The target is the PTS glucose transporter subunit IIA from Sporomusaceae bacterium SG130, part of the machinery that couples bacterial sugar uptake to phosphorylation. No one made or tested any of the binders described here; every structure is a model and every effect on binding is a prediction.

Target sequence: MFGLFSKKSQLLAPLDGSVIAIDQVPDAVFAQKTVGDGAAIADVTGDLVCAPADGSLEMVFHTNHAFVVKTTDELEVLVHIGINTVELKGQGFERLVEPGTAVKAGQPIIRIDRSVILGAGLSLVTPVVITNGALLSSLEAAVGKTVKAGQDMLLSYKQK

Starting binder sequence: QERERREEARRLLRIFLILVKHAIENKKSKPSTFEYFVRELLESARELPDDEENKELRREVREVVEELR

The starting design was a 69-residue minibinder that met the target with two helices and the loop between them. On the first helix, the binder's Arg11 formed a salt bridge with target Glu76, while Leu12, Phe16 and Leu19 lay against a greasy patch that included Val68, Met59, Phe30 and Phe61. Near its start, Glu8 paired with target Lys70 but also sat close to the acidic Glu58, Glu74 and Glu76. Further along, His22 hydrogen-bonded to Asp27. In the loop, Asn26 hydrogen-bonded to Asn84. On the second helix, Phe37 covered Phe61 and Val86, and Tyr36, Arg39 and Glu40 gathered around His62.

The first mutant combined F16I, Y36S and E40D. Predicted binding was up on the parent sequence, by a clear margin, and all three changes were carried forward. Phe16 had covered Met59 and Phe61, and Ile16 kept only Met59. Tyr36 had lain on His62, where Ser36 made just light contact. Asp40 kept Glu40's hydrogen bond to the His62 side chain, and its own side chain added one to the His62 backbone. That extra bond may have repaid the lost aromatic contact, but the three effects cannot be separated.

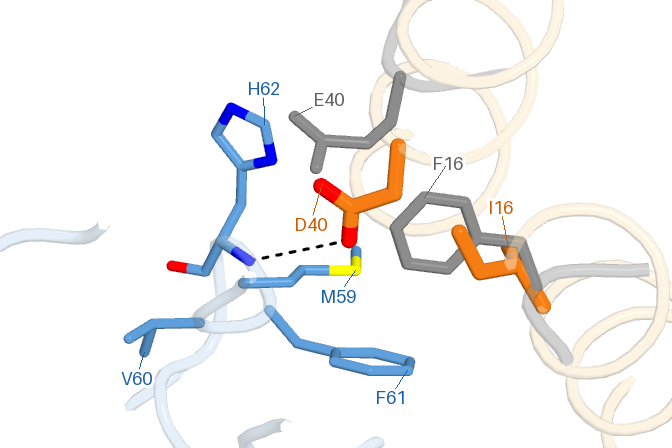
F16I and E40D, with the old side chains in gray, the new ones in orange, and target residues including Met59, Phe61 and His62 in blue. The close-ups each come from a single predicted structure, whose polar contacts are dashed; the discussion ignores those that don't recur across predictions.

The next mutant carried N26E, K28Q and D40P. With these changes the binder was predicted to show a large loss in affinity relative to the parent sequence, which was kept. Asn26 had only brushed Asn84, Lys28 had lain along Glu87, and Asp40 had held His62 by side chain and backbone. The model no longer settled on a reliable placement for the mutant. Proline has no acidic group with which to replace Asp40's hydrogen bonds, a likely part of the trouble, though the other two changes may share the blame.

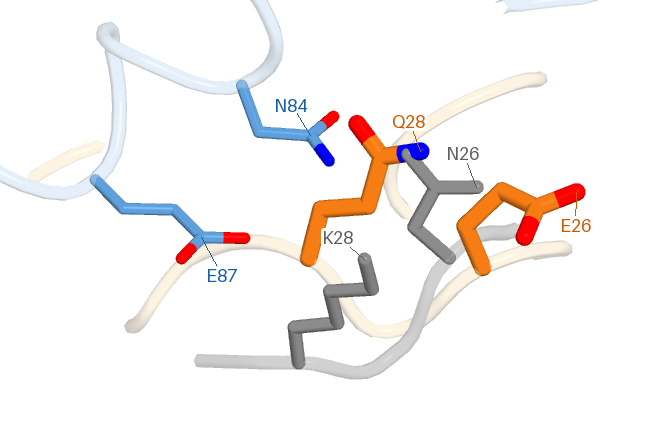
K28Q and N26E, laid onto the earlier design's pose, near target residues Asn84 and Glu87.

A single change followed, R11E. It was predicted to hurt binding badly, and the parent sequence stood. Arg11 had made a salt bridge with Glu76 and rested against Asn132. Glu11 reversed the charge, so an attraction to Glu76 probably became a repulsion. No trustworthy pose emerged, and here there was no second change to share the responsibility.

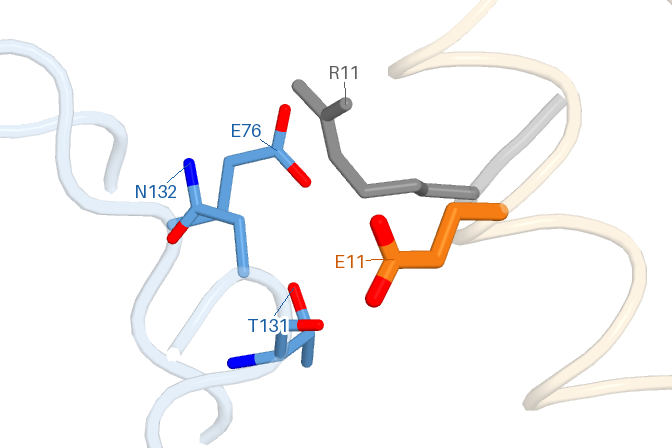
R11E, laid onto the earlier design's pose, near target residues Glu76, Thr131 and Asn132.

R11A, L19K and D40A were then combined. Due to these changes the interaction was, by prediction, severely undermined, and none was kept. The parent's Arg11 had its salt bridge with Glu76, Leu19 was set against Phe30 and Phe61, and Asp40 held His62. Alanine could supply neither the charge at 11 nor the hydrogen bonds at 40, and a charged lysine was probably a poor replacement for leucine beside two phenylalanines. The binding mode was lost, with no way to rank the three causes.

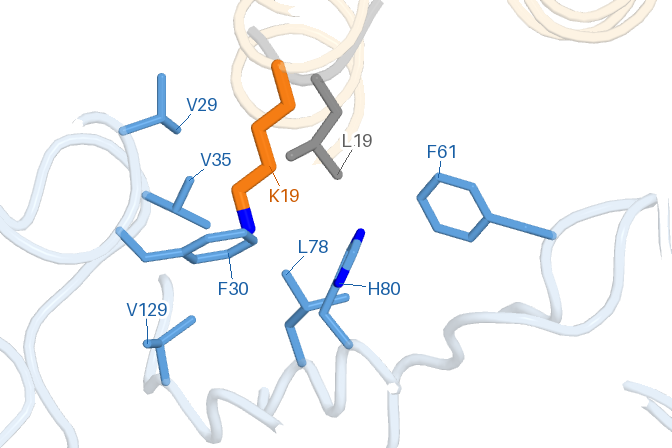
L19K, laid onto the earlier design's pose, near target residues including Phe30, Phe61 and His80.

The following mutant had L19W, K28H and R39Y. The complex with the target was predicted to be far less stable than the parent's, so the parent sequence carried on. Leu19 had nestled against Phe30 and Phe61, Lys28 had lain along Glu87, and Arg39 had hydrogen-bonded to His62. Tryptophan is much bulkier than leucine and may not have fitted. The mutant gave no dependable pose, so the contributions of the other two changes remained open.

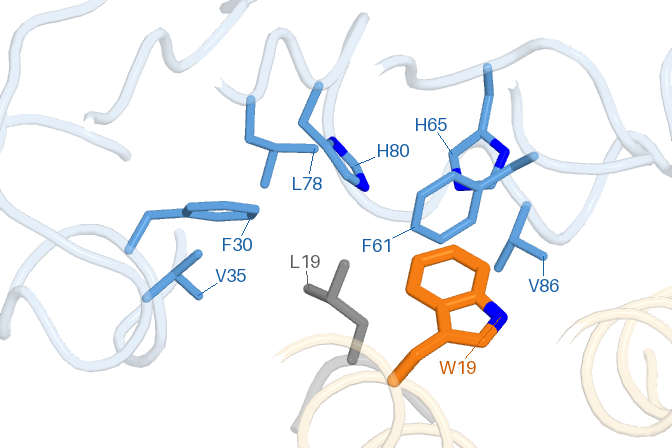
L19W, laid onto the earlier design's pose, near target residues including Phe30, Phe61 and His80.

L19V tested that leucine position alone. Predicted binding was sharply down on the parent sequence, which was retained. Valine is as greasy as leucine but smaller, so it may have filled the space beside Phe30 and Phe61 less well. Even so, the old contacts alone do not explain why so small a trim should cost the model its confidence in the whole pose.

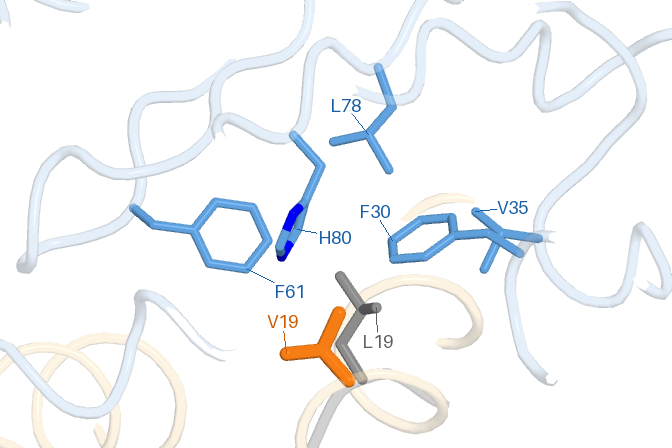
L19V, laid onto the earlier design's pose, near target residues including Phe30, Phe61 and His80.

The next mutant joined L19W and K28E with F37Y. After these changes the binder was expected to show a large loss in affinity against the parent sequence, and all three were dropped. Leu19 had touched Phe30 and Phe61, Lys28 had neighbored Glu87, and Phe37 had covered Val86. Glu28 would bring a negative charge toward the negative Glu87, a plausible source of repulsion. With the placement again uncertain, the result did not say whether tyrosine at 37 was harmful.

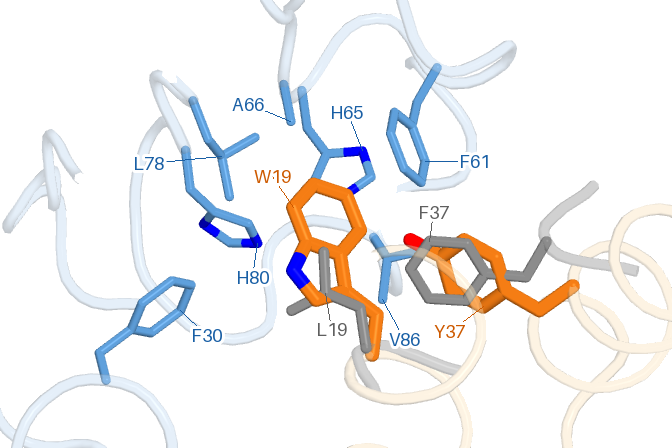
L19W and F37Y near target residues including Phe30, Phe61, His80 and Val86.

I16L came together with R39N. The pair was predicted to hurt binding, though less drastically than the changes just before, and the parent sequence stayed. This time the pose held. Ile16 had rested on Met59, while Leu16 moved its contact to Phe61. Arg39 had hydrogen-bonded to His62 and lain against it, but Asn39 made no steady contact, perhaps because its side chain is shorter. Nearby, Leu12 regained Val68, while Ile15 lost Val35 and Ile18 lost Thr34. The loss cannot be assigned to either change.

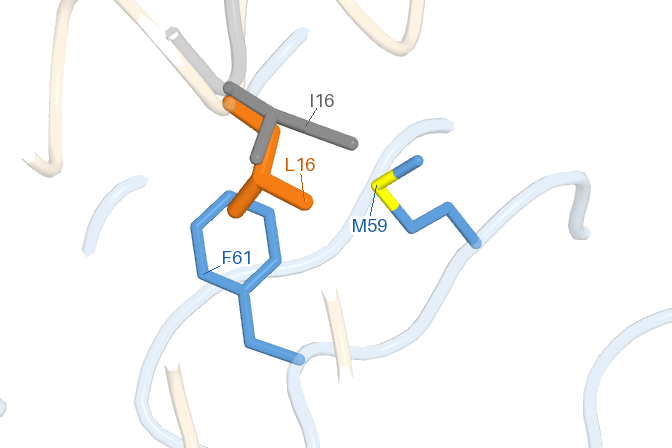
I16L near target residues Met59 and Phe61.

R11Q, I16K and E43Q made up the next mutant. Due to these changes the modelled interaction was heavily undermined, and the parent sequence went forward untouched. Arg11 had bridged to Glu76, Ile16 had sat on Met59, and Glu43 had only skimmed His62. Glutamine is uncharged and could not keep the salt bridge, while lysine put a charge where a greasy side chain had been. Either might have contributed to the loss of a confident pose.

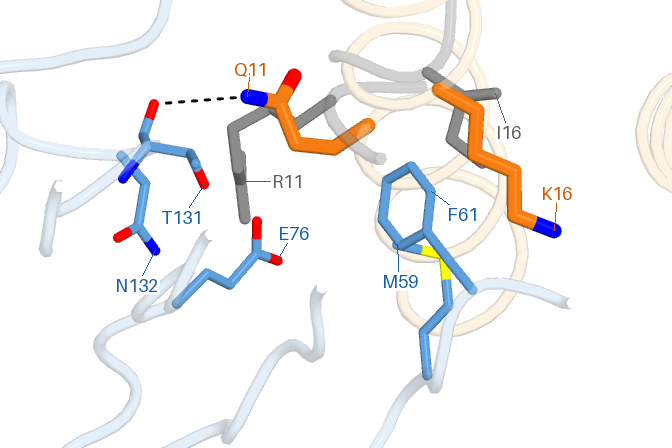
R11Q and I16K near target residues including Met59, Phe61 and Glu76.

Then came E8I, L19F and D40A. The complex was predicted to be much less stable than the parent's, and nothing was carried forward. Glu8 had a salt bridge with Lys70 but crowded Glu74 and Glu76, Leu19 touched Phe30 and Phe61, and Asp40 held His62. Ala40 had no means of making those side-chain hydrogen bonds, which probably mattered, but no reliable pose was left from which to apportion the loss.

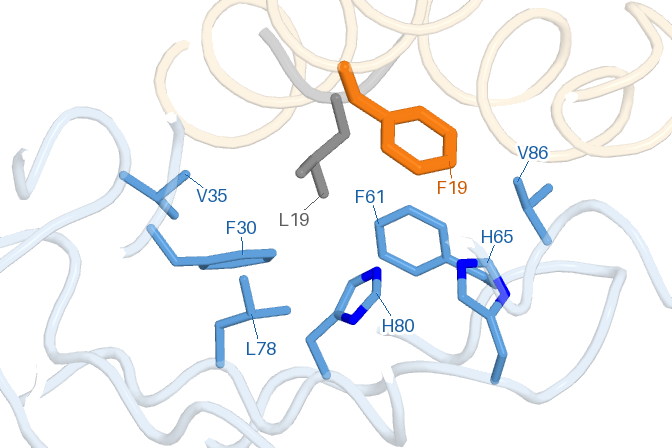
L19F, laid onto the earlier design's pose, near target residues including Phe30, Phe61 and His80.

The next mutant paired F37Y with R39Y. Predicted binding was up by a large margin on the parent sequence, and both changes were kept. Phe37 had covered Val86; Tyr37 covered Val86 and Phe61 together. Tyr39 gave up Arg39's hydrogen bond to His62 but kept the packing, perhaps with its ring against the histidine's. Leu12 also regained Val68. Both tyrosines had appeared earlier in failed mutants, each time beside L19W, so those failures need not have been theirs. The gain belongs to the pair.

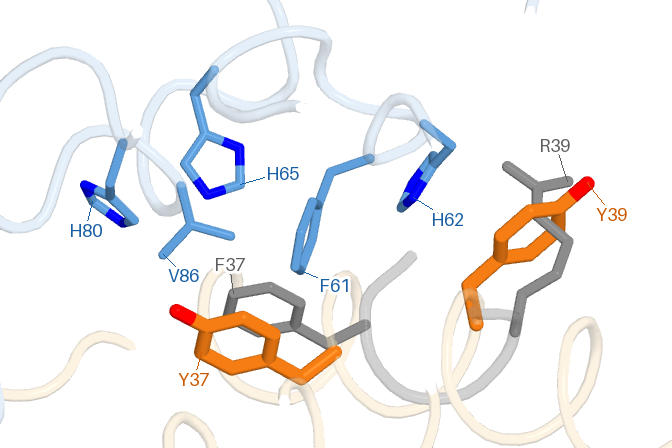
F37Y and R39Y near target residues including Phe61, His62 and Val86.

Y37I revisited one of those positions alone. After the change the binder was predicted to show a large loss in affinity relative to the parent sequence, so Tyr37 stayed. Ile37 still touched Val86 but let go of Phe61. Isoleucine is greasy but has no aromatic ring, which may be what Phe61 misses. Elsewhere, Leu12 lost Val68 and Lys30 lost Glu87, while Ile15 picked up Val35.

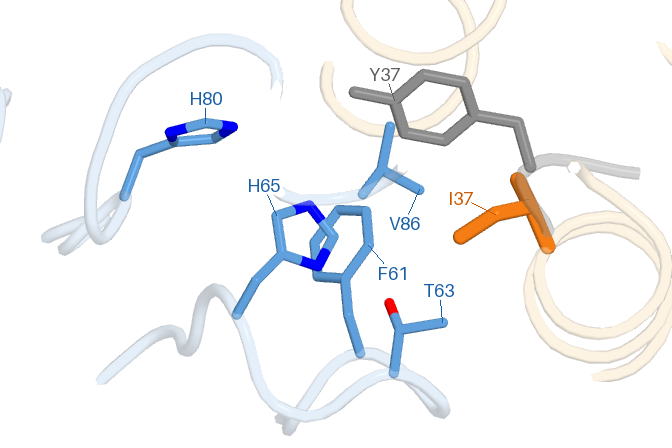
Y37I near target residues including Phe61, His80 and Val86.

E8K reversed a charge at the start of the first helix. The change was predicted to help binding by a clear margin, and it was carried forward. Glu8 had sat close to target Glu58, acid facing acid. Lys8 lay along Glu58 instead, and the opposite charge probably turned a mild repulsion into an attraction, although the model showed packing there and no defined salt bridge.

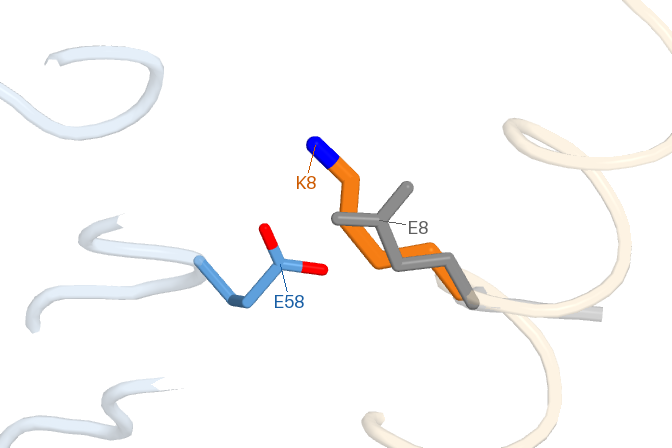
E8K near target residue Glu58.

A45Y placed a large ring on the second helix. The interaction was predicted to be undisturbed, and the parent sequence was retained. Neither Ala45 nor Tyr45 made steady contact with the target, which fits the flat result. The one difference was that Ile18 gained a contact with Val35, without visible benefit.

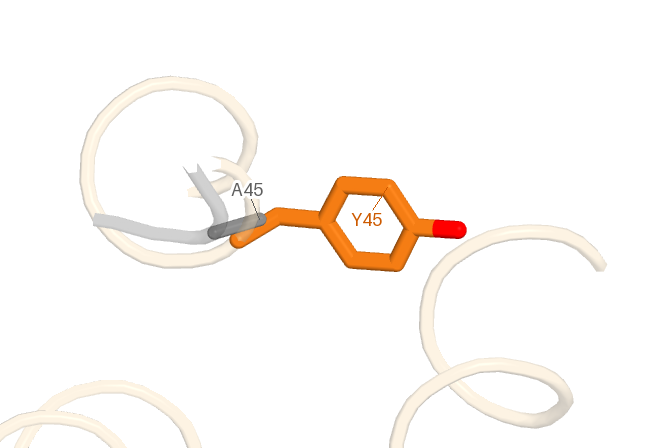
A45Y, with no target residue close enough to be drawn.

K8R and A45F were tried together. The complex was predicted to be about as stable as the parent's, so neither change was taken up. Arg8 lay along Glu58 just as Lys8 had, and both carry a positive charge. Phe45, like Ala45, had no steady contact with the target.

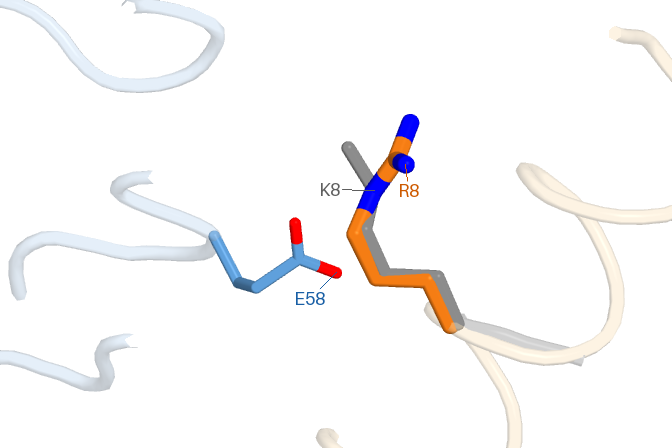
K8R near target residue Glu58.

I15K, I18M and L19Q altered three neighbors on the first helix. Predicted binding was far down on the parent sequence, which was kept. Ile15 had rested on Thr131, Ile18 on Thr34 and Leu19 on Phe61. Lysine and glutamine brought charge and polarity to greasy positions, a likely reason for the loss of a confident pose, but the three changes were not separated.

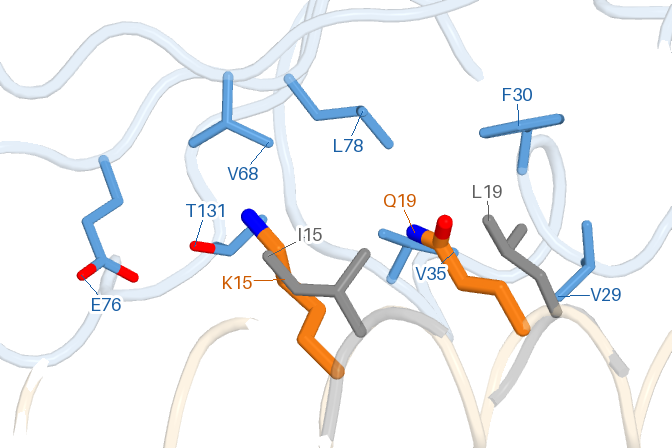
L19Q and I15K, laid onto the earlier design's pose, near target residues including Phe30, Val68 and Thr131.

The next mutant held I18H, S36Q and D40A. It was predicted to suffer a large loss in affinity against the parent sequence, and all three changes were discarded. Ile18 had sat on Thr34, Ser36 had lightly touched several residues around His62, and Asp40 had packed on Met59, Phe61 and His62 while hydrogen-bonding to the last. Losing Asp40's acidic group was probably costly, yet the uncertain pose left the other two under suspicion as well.

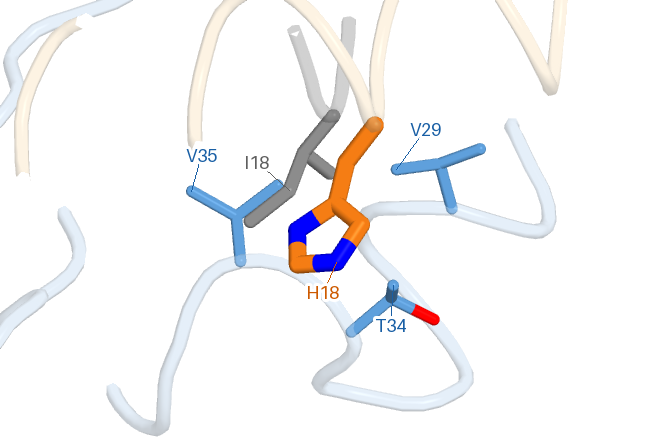
I18H near target residues Val29, Thr34 and Val35.

I18L changed one greasy residue for another of the same size. It was predicted to hurt binding plainly but not drastically, and Ile18 remained. Ile18 had packed firmly on Thr34; Leu18 spread itself thinly over Val29, Thr34 and Val35. The difference in side-chain shape probably accounts for the looser fit.

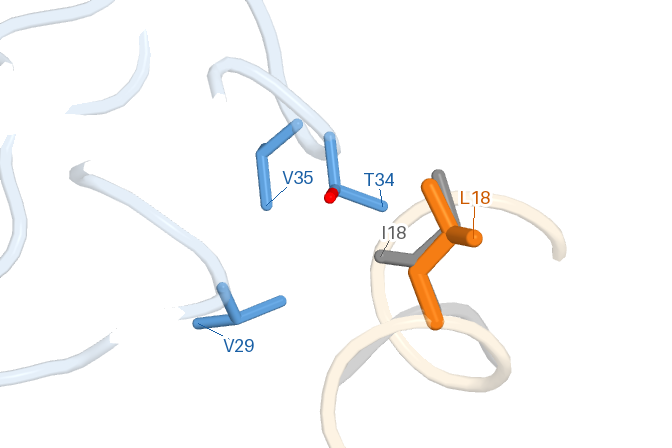
I18L near target residues Val29, Thr34 and Val35.

The best design overall was therefore the E8K mutant, which also carried F16I, Y36S, E40D, F37Y and R39Y. It was predicted to bind far better than the starting design, with a confidently modelled interface.

Final binder sequence: QERERREKARRLLRIILILVKHAIENKKSKPSTFESYVYDLLESARELPDDEENKELRREVREVVEELR

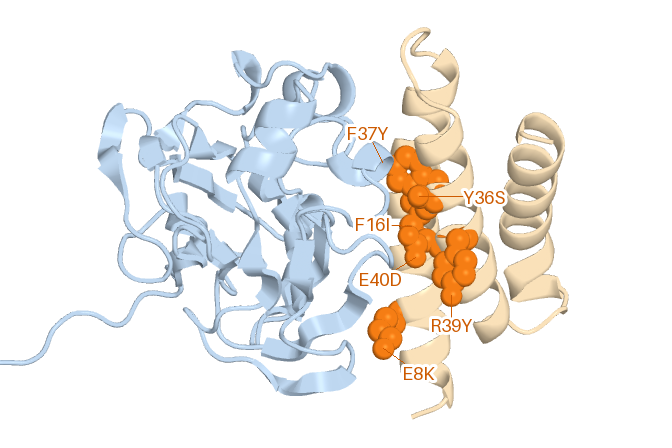
The whole final complex, with the target in pale blue, the binder in pale orange, and the side chains that differ from the start as orange spheres.

Taken together, the predictions favor a binder that presents a greasy first helix edged with positive charge, and a second helix that brings aromatic rings and an acid. Position 11 wants arginine for Glu76: reversing its charge alone was ruinous, and the neutral replacements appeared only in failed combinations. Position 8 favors lysine or arginine beside Glu58. Position 19 wants leucine against Phe61; valine alone failed badly, and larger, polar or charged residues failed in company. Position 18 prefers isoleucine to leucine, and position 16 worked as isoleucine, though its alternatives were never tested alone.

On the second helix, position 37 needs an aromatic residue over Phe61 and Val86. Tyrosine there, with Tyr39 on His62, gave a large predicted gain, but only as a pair. Asp40 appears valuable for its hydrogen bonds to His62; every mutant that lost it collapsed, always with other changes present. Position 45 is free to vary, since it does not reach the target. The main things to avoid are negative charge facing Glu58, Glu76 or Glu87, and polar or charged side chains pointed at the greasy patch around Phe61.